Interviewer: A lysine on one of the target's helices faces an acidic stretch of our antibody Fv. The target is a phage XkdN-like tail assembly chaperone (TAC) from Bacteroidota.

Its sequence is: MNTQISQDQINLWKSKYKDIFKITVEDKVAYLKKPDRKILAAATAASTNNPMKFNEVILLNCWLGGDEEIKTEDSYFLGVSAKINELIEVKQAELEKL

The starting design is: VH: QVQLQESGPGLVKPSETLSLTCTVSGFSVSRYSVHWVRQAPGKGLEWLGVIFSSGKTNYNTPFTSRLTISVDTSKNQFSLKLSSVTAADTAVYYCARLEPNWDDHWGQGTLVTVSS VL: EIVLTQSPDFQSVTPKEKVTITCRASQSVYLQLHWYQQKPDQSPKLLIKHIDELESGIPSRFSGSGSGTDFTLTINSLEAEDAATYYCQQGASLPYTFGQGTKLEIK

Here is the predicted structure of the unmutated complex.
């Protein structure tokens, strides 16, 4: 059906972007890089009037390859959207009043 | 090193089919999308279409009935065919690798003149 | 289709001066706005990608800014070699589109 992404291609992406993610929705796949603060800021700004725009902006700007239906078909887009927040790594912090 | 090179006839007669080849090195055509862009003399850039690594294509609306973009993985080449050409199709034609990271790689371009 | 409108169409500029070129999109292109330089008889050359990311090998006098629908390319101290036509391009939605171009000439 679709072209299978080779390990050589994955290794090339890892050398450029470090963390590479694969999201699968039924028979469709998306390969994404980790969003940085610039991408997160753009997604946050876009979501002010439309919450669905957050995930659209992440998907658009983190996309490396995969099945285009994930970007264009609502049911696949909603499936990928459920995992978008897991791309965002948050370290836990402690606050201490001195 | 990534390189793209357009080739094909520089002169095409009206009503015939314009046929171009984009030969690539430094990457496999099975892993990357390739876009075609043209520029009529003295005019701006016009996006024609893309072939994705999956083999799926997307063509700009004015060209949907006349344009075919294809790939030959055995030759590491992309092809463009534009049927029923007129003088308005006279342009420099480029192939380019653009998305997803906008890591800019354009061919040098090839002028195609549509004339009797 | 997303229409990109550049301003001005043409500008004649003295060396060392600051140049600004604007690009307005008919709808949001988010971060997917790119700037190209094209000299006569050459392929387009990417200057800036994703609004403000300077491409490798491009002089630091070039910069980009903006958000959503309104974008600016700035040349802070024009050099003679910067005489060219400049295009914005959006990669947010197919078909990809270019602005109509801005031609810069040296006085």
């Amino acid at each position: 059906m679709n072209t299978q992404i080779s390990q050589d291609q994955i290794n090339l992406w890892k050398s450029k972007y470090k963390d590479i993610f694969k999201i699968t929705v039924e028979d469709k796949v998306a390969y994404l890089k980790k969003p940085d603060r610039k991408i997160l800021a753009a997604a946050t700004a876009a979501s002010t009037n439309n919450p669905m725009k957050f995930n659209e902006v992440i998907l658009l700007n983190c996309w490396l390859g995969g099945d285009e239906e994930i970007k264009t078909e609502d049911s696949y887009f909603l499936g990928v959207s459920a995992k978008i927040n897991e791309l965002i790594e948050v370290k836990q912090a402690e606050l201490e009043k001195l | 090193q990534v390189q793209l090179q357009e080739s094909g006839p520089g002169l095409v007669k009206p009503s015939e089919t314009l046929s171009l080849t984009c030969t690539v090195s430094g990457f496999s055509v099975s892993r990357y999308s390739v876009h075609w862009v043209r520029q009529a003399p003295g005019k701006g850039l016009e996006w024609l279409g893309v072939i994705f690594s999956s083999g799926k294509t997307n063509y700009n609306t004015p060209f949907t009935s006349r344009l075919t973009i294809s790939v030959d993985t055995s030759k590491n080449q992309f092809s463009l065919k534009l049927s029923s050409v007129t003088a308005a199709d006279t342009a420099v034609y480029y192939c380019a690798r653009l998305e997803p990271n906008w890591d800019d790689h354009w061919g040098q371009g090839t002028l195609v003149t549509v004339s009797s | 289709e997303i229409v990109l409108t550049q301003s001005p169409d043409f500008q004649s500029v003295t060396p060392k001066e600051k140049v600004t070129i604007t690009c307005r999109a008919s709808q949001s292109v988010y971060l997917q706005l790119h700037w190209y330089q094209q000299k006569p008889d050459q392929s387009p050359k990417l200057l800036i990608k994703h609004i403000d990311e300077l491409e490798s090998g491009i002089p630091s006098r070039f910069s980009g800014s903006g958000s959503g629908t309104d974008f600016t390319l700035t040349i802070n101290s024009l050099e003679a070699e910067d005489a060219a036509t400049y295009y914005c391009q959006q990669g947010a939605s197919l078909p990809y589109t270019f602005g109509q171009g801005t031609k810069l000439e040296i006085k």

How do they meet?

Designer: Every structure and binding outcome here is a model's prediction rather than a measurement. With each chain numbered sequentially, that lysine is target K38. It forms salt bridges with VL D52 and E53, and also contacts VL H50 and L31. VL Y30 rests against target A46 and V57 and hydrogen-bonds to K53. Elsewhere, VH F52 meets target E68, and VH K56 pairs with target E69.

Interviewer: What does VL G91Y do?

Designer: This CDR-L3 glycine only grazes target L60, and with tyrosine, predicted binding is essentially unchanged. The ring finds no lasting partner. VH N101 gains contacts with target L60 and N61 while VL Q32 loses its packing against L60, perhaps an even trade. The starting design remains the current lead.

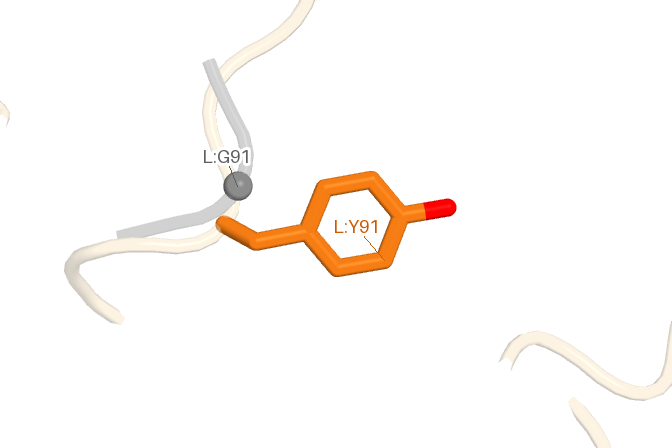
VL G91Y, with the old residue gray and the new one orange; target residues are blue in close-ups, but none is near enough to appear here. The close-ups each come from a single predicted structure, whose polar contacts are dashed; the text counts only contacts that most of the models share.

Interviewer: And VH N101W, in CDR-H3?

Designer: The asparagine lightly brushes target K16 and Y17. Replacing it is predicted to impair binding. The variant cannot be placed reliably on the target, so crowding by the much larger indole is only a possible explanation.

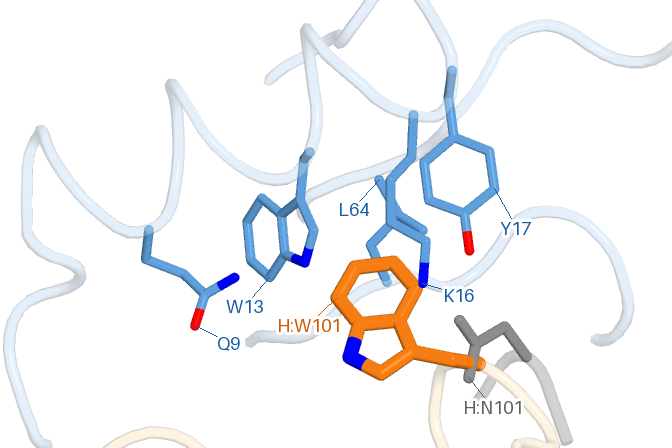
VH N101W, overlaid on the earlier pose, with target Q9, W13, K16, Y17 and L64.

Interviewer: What about VL Q32Y?

Designer: This CDR-L1 glutamine lies against target L60 and hydrogen-bonds to N61. Predicted affinity is far lower with tyrosine, and the binding arrangement becomes uncertain. A rigid ring may not fit where a slender, flexible chain does.

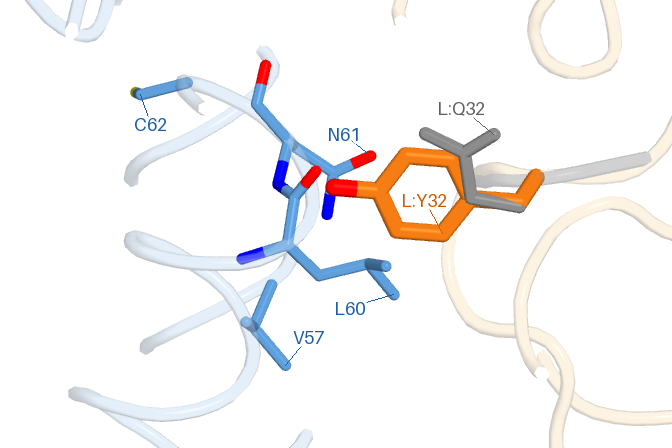
VL Q32Y with target V57, L60, N61 and C62.

Interviewer: How does VH F52N fare?

Designer: The phenylalanine, in CDR-H2, leans on target E68. The mutation is predicted to be harmless, without enough benefit to be kept. Asparagine only skims target E68 and E69, and the binder shifts. VH K56 loses its salt bridge and VH E99 nears the like-charged target E68, but VH N101 gains hydrogen bonds with target K16 and K33, which may compensate.

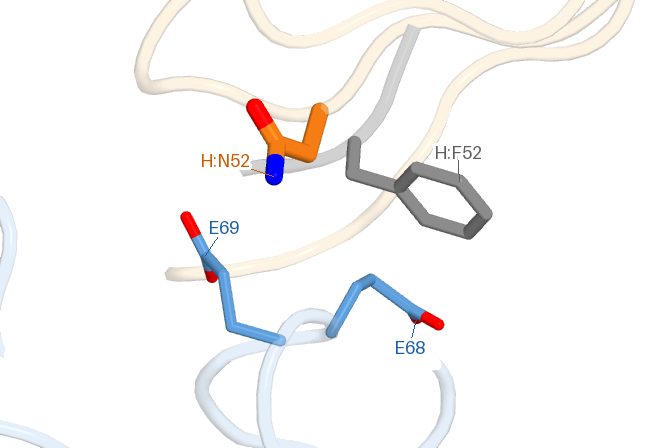
VH F52N beside target E68 and E69, with the old binder overlaid on the new pose.

Interviewer: What happens with VL Q32L?

Designer: Again the glutamine touching target L60 and N61 is replaced, and predicted affinity stays about level, leaving the current lead in place. Leucine nestles against both residues, while VH N101 gains hydrogen bonds to target K33 and the N61 backbone, and VH E99 approaches target E68. Taken with tyrosine, this suggests that fit matters more than the glutamine's hydrogen bond.

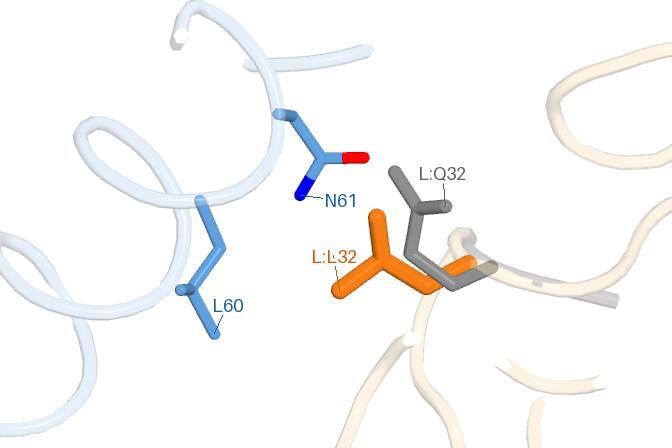
VL Q32L with target L60 and N61.

Interviewer: And VL H50Y, in CDR-L2?

Designer: The histidine has a backbone hydrogen bond with target K38. Tyrosine is predicted to destabilize the complex severely. No trustworthy pose emerges, though the longer ring could plausibly disturb the loop's fit around the lysine.

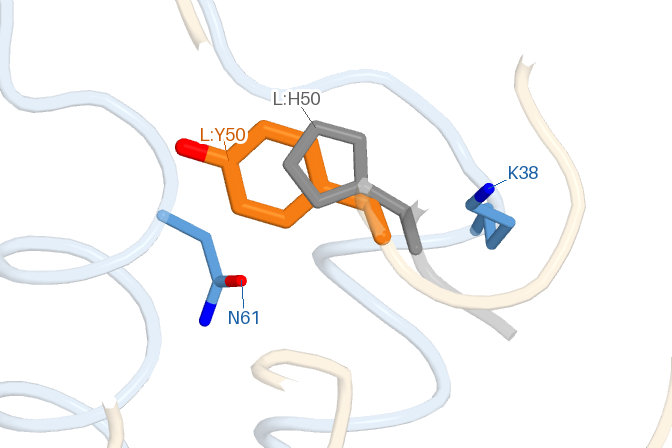
VL H50Y with target K38 and N61.

Interviewer: What does VL D52S do in that loop?

Designer: The aspartate makes a salt bridge with target K38. With serine, predicted binding is reduced and the pose is unresolved. Serine can hydrogen-bond, but it lacks the negative charge that probably helps hold the lysine.

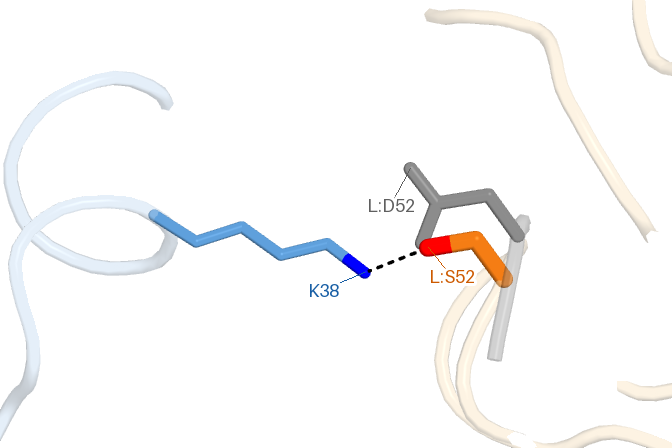
VL D52S with target K38.

Interviewer: And VL D52F?

Designer: It replaces the same partner of target K38, and is predicted to be very harmful. The structure is too uncertain to read contacts from. Besides removing the charge, phenylalanine presumably puts nonpolar bulk beside an ammonium group that favors water or an acid.

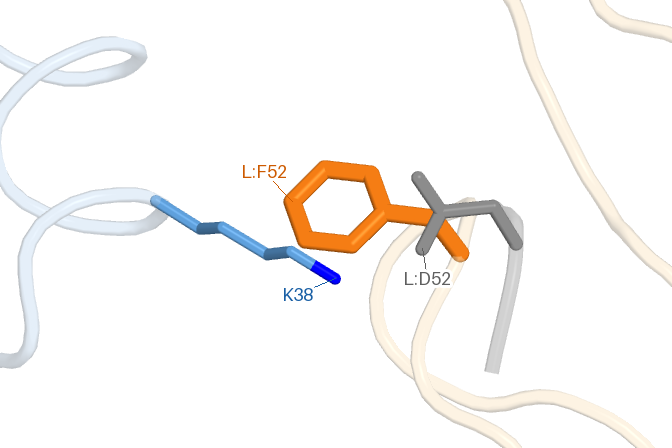
VL D52F with target K38.

Interviewer: What about VL L31G?

Designer: This CDR-L1 leucine sits against target K38, I39, A42 and N61. Predicted binding is about unchanged, and the mutation is not carried forward. The binder shifts: glycine makes a backbone hydrogen bond with target N61, and VL Q32 bonds to the target's L60 backbone. These may offset the lost packing and the lost bonds from VH K56 and VL H50.

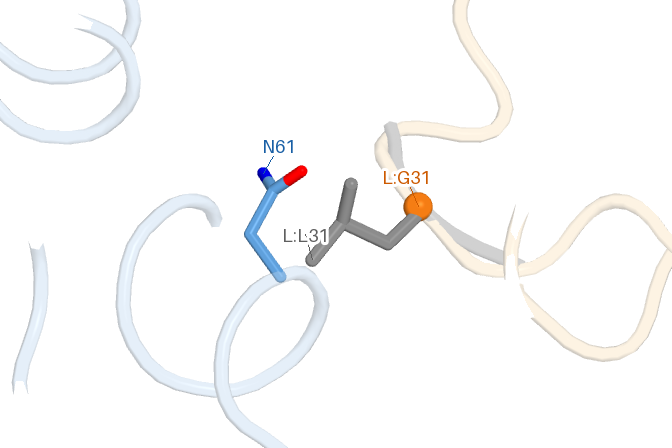
VL L31G beside target N61, with the old binder overlaid on the new pose.

Interviewer: How does VL L94Y compare?

Designer: That CDR-L3 leucine has no persistent contact with the target. Predicted affinity is higher with tyrosine, so this variant becomes the current lead. The ring just reaches target E68, and VH N101 gains a hydrogen bond to the target's L60 backbone. With so little direct contact, the benefit may come from how the neighboring loops settle.

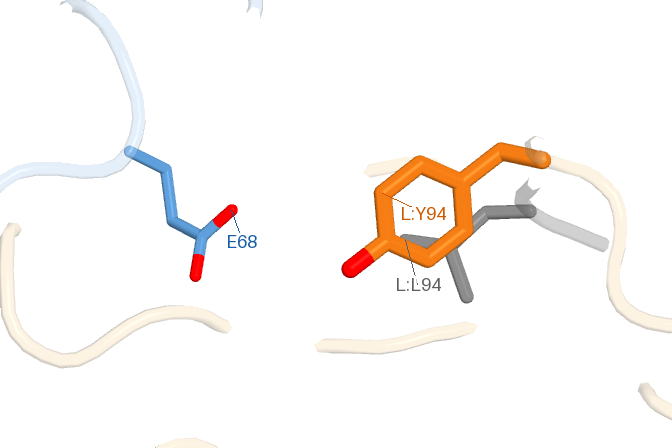
VL L94Y with target E68.

Interviewer: On that background, what does VL D52W do?

Designer: It removes the aspartate bridging to target K38, and is predicted to impair binding greatly. No dependable pose results. As with phenylalanine, lost charge and added bulk probably combine, which would explain why serine costs less.

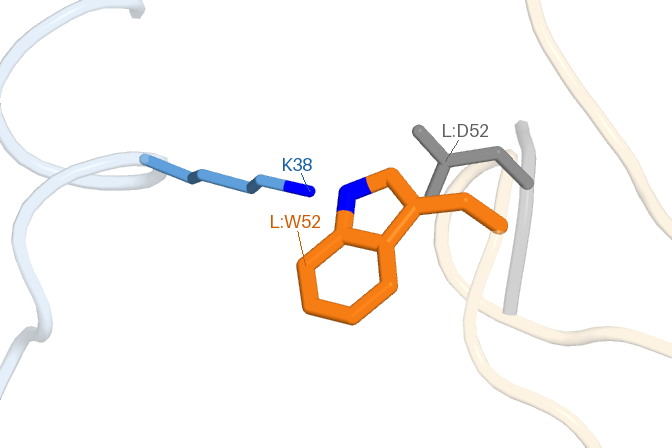
VL D52W with target K38.

Interviewer: And VH F52Y?

Designer: This adds a hydroxyl to the ring resting on target E68. It is predicted to be neutral, so the current lead stands. Tyrosine contacts target E68 and T72, VH S54 hydrogen-bonds to target E69, and VH K56 switches its salt bridge from target E69 to E73. This acidic patch seems to accept several comparable arrangements.

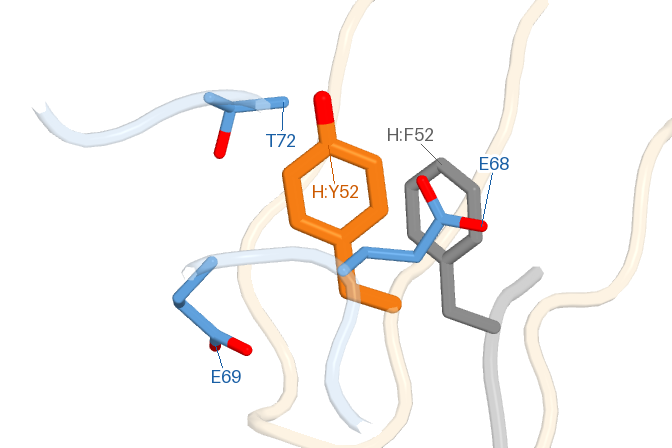
VH F52Y with target E68, E69 and T72.

Interviewer: What comes of VH S33E, in CDR-H1?

Designer: The serine has no regular partner on the target. Glutamate is predicted to stabilize the complex, and joins VL L94Y in the current lead. It lies near target E68, where like charges should repel, so its own contacts don't explain the result. The gain may be indirect: VH W102 trades target Q9 for L12 and K16, and VH N101 settles against target N61, though VH K56 loses packing with target E69.

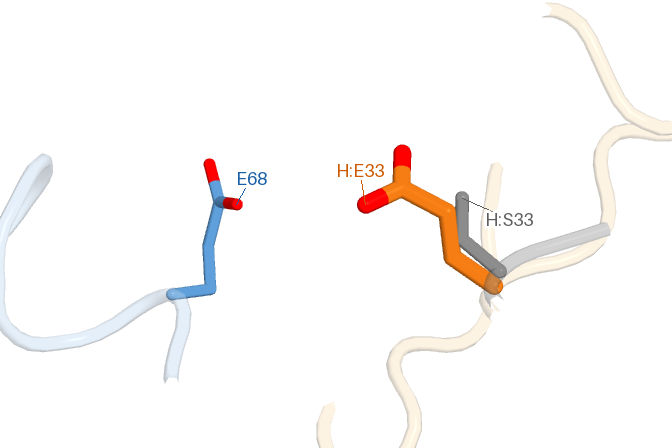
VH S33E with target E68.

Interviewer: What about VH S53D?

Designer: This CDR-H2 serine makes glancing contact with target T3 and G66. Predicted affinity is lower with aspartate, so serine stays. The acid finds no stable partner, and VH Y32 loses its packing against target Q9. An unpaired charge at the interface may cost hydration and return little.

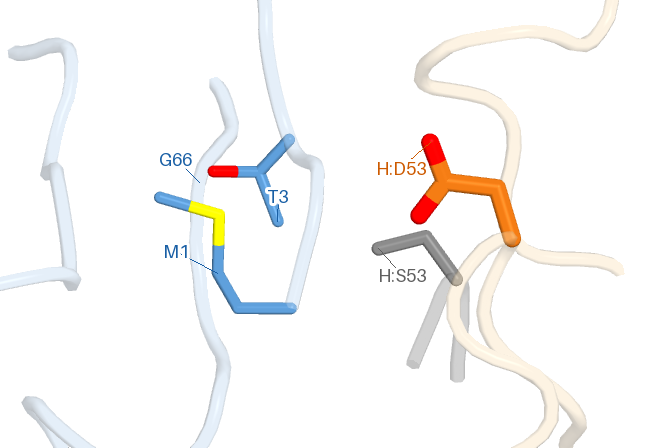
VH S53D with target M1, T3 and G66.

Interviewer: And VH R31D?

Designer: The arginine, in CDR-H1, lies against target S6. Reversing the charge is predicted to improve binding, and this variant becomes the current lead. Aspartate hydrogen-bonds to both the backbone and side chain of target S6 and touches Q9. VH S53, S54 and K56 also engage target T3, N2 and M1, respectively. A short hydrogen-bond acceptor likely suits this spot, where the target's N-terminal loop runs into a helix.

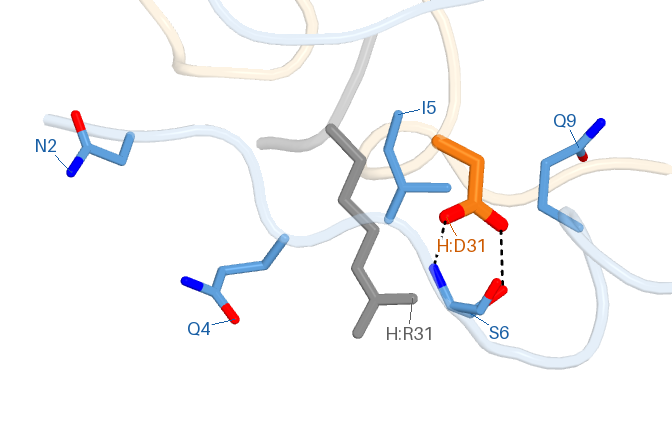
VH R31D with target N2, Q4, I5, S6 and Q9.

Interviewer: How does VH D31Y fare?

Designer: It replaces that aspartate at target S6 and Q9, and predicted binding is sharply reduced. Tyrosine lies against target Q4 and I5 instead, while VH S54 loses target N2 and VH K56 loses its bond to target M1. Aromatic packing apparently cannot replace the short polar links.

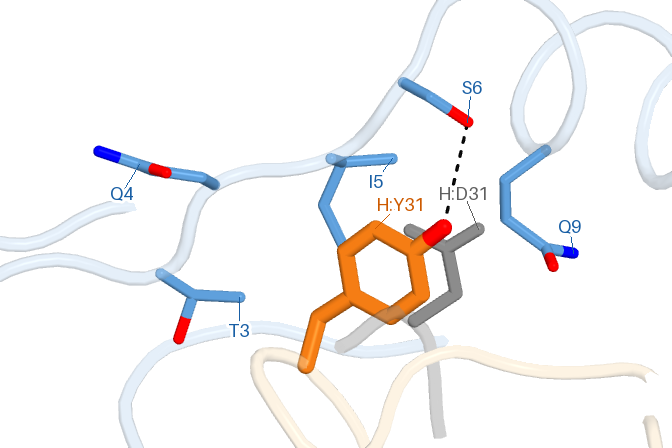
VH D31Y with target T3, Q4, I5, S6 and Q9.

Interviewer: What does VL L31F do?

Designer: The leucine fits among target K38, I39, A42 and N61. Phenylalanine is predicted to be strongly harmful, and the binder's placement becomes unclear. Since glycine is tolerated on the starting background, excess bulk seems a greater problem here than lost packing.

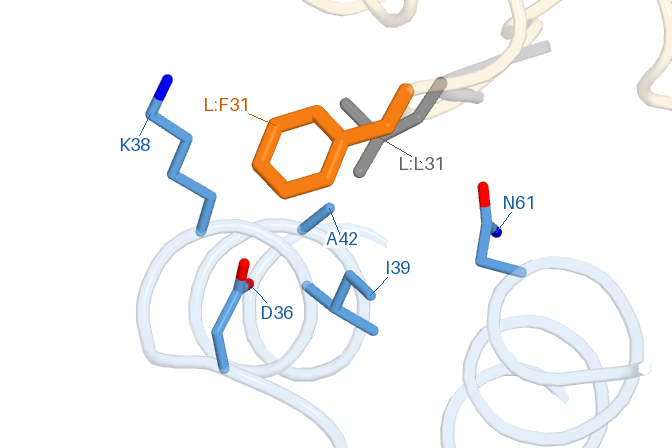
VL L31F with target D36, K38, I39, A42 and N61.

Interviewer: And VH D31I?

Designer: The aspartate bonds to target S6 and touches Q9. With isoleucine, predicted affinity is much lower. It contacts target T3 and I5, and the same neighboring links to target M1 and N2 disappear. Its side chain cannot hydrogen-bond, which again suggests that the bonds to S6 matter.

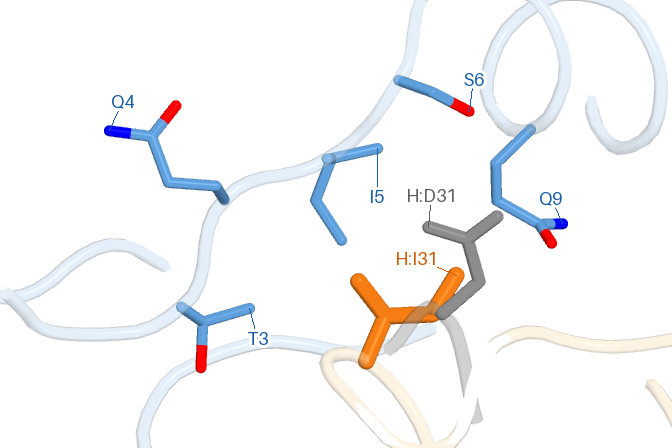
VH D31I with target T3, Q4, I5, S6 and Q9.

Interviewer: Which design ranks best overall?

Designer: The one carrying VH R31D/S33E and VL L94Y. Its predicted affinity is far higher than the starting design's, and its interface is modelled with confidence.

Its sequence is: VH: QVQLQESGPGLVKPSETLSLTCTVSGFSVSDYEVHWVRQAPGKGLEWLGVIFSSGKTNYNTPFTSRLTISVDTSKNQFSLKLSSVTAADTAVYYCARLEPNWDDHWGQGTLVTVSS VL: EIVLTQSPDFQSVTPKEKVTITCRASQSVYLQLHWYQQKPDQSPKLLIKHIDELESGIPSRFSGSGSGTDFTLTINSLEAEDAATYYCQQGASYPYTFGQGTKLEIK

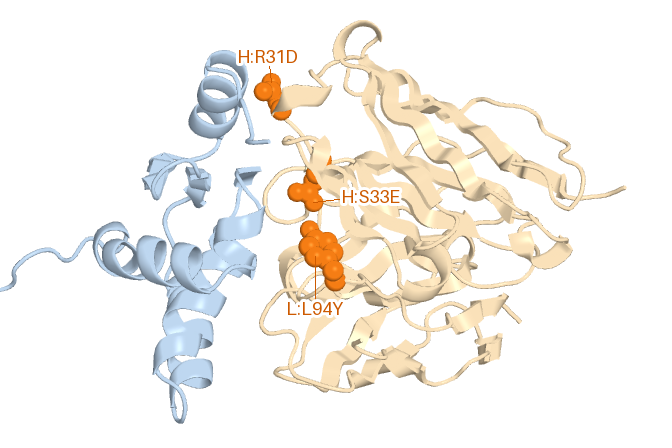
The whole final complex, with the target pale blue, the binder pale orange and the side chains of VH R31D/S33E and VL L94Y as orange spheres.

Interviewer: So what does this target want from a binder?

Designer: The predictions favor aspartate at VL 52, pairing with target K38, and at VH 31, hydrogen-bonding to target S6. Around target K38, L60 and N61, they favor modest size: histidine at VL 50, leucine or glycine at VL 31, and glutamine or leucine at VL 32. Glutamate at VH 33 and tyrosine at VL 94 are predicted to be helpful, possibly indirectly, while VH 52 tolerates phenylalanine, tyrosine or asparagine.

VH W102 covers target L12, W13, K16 and Y17, and VL Y30 and E53 keep their contacts, but no variant tests these positions. The predictions disfavor larger aromatics at VL 31, 32, 50 and 52 or VH 101, loss of the charge at VL 52, aspartate at VH 53, and hydrophobic packing in place of the hydrogen bonds at VH 31.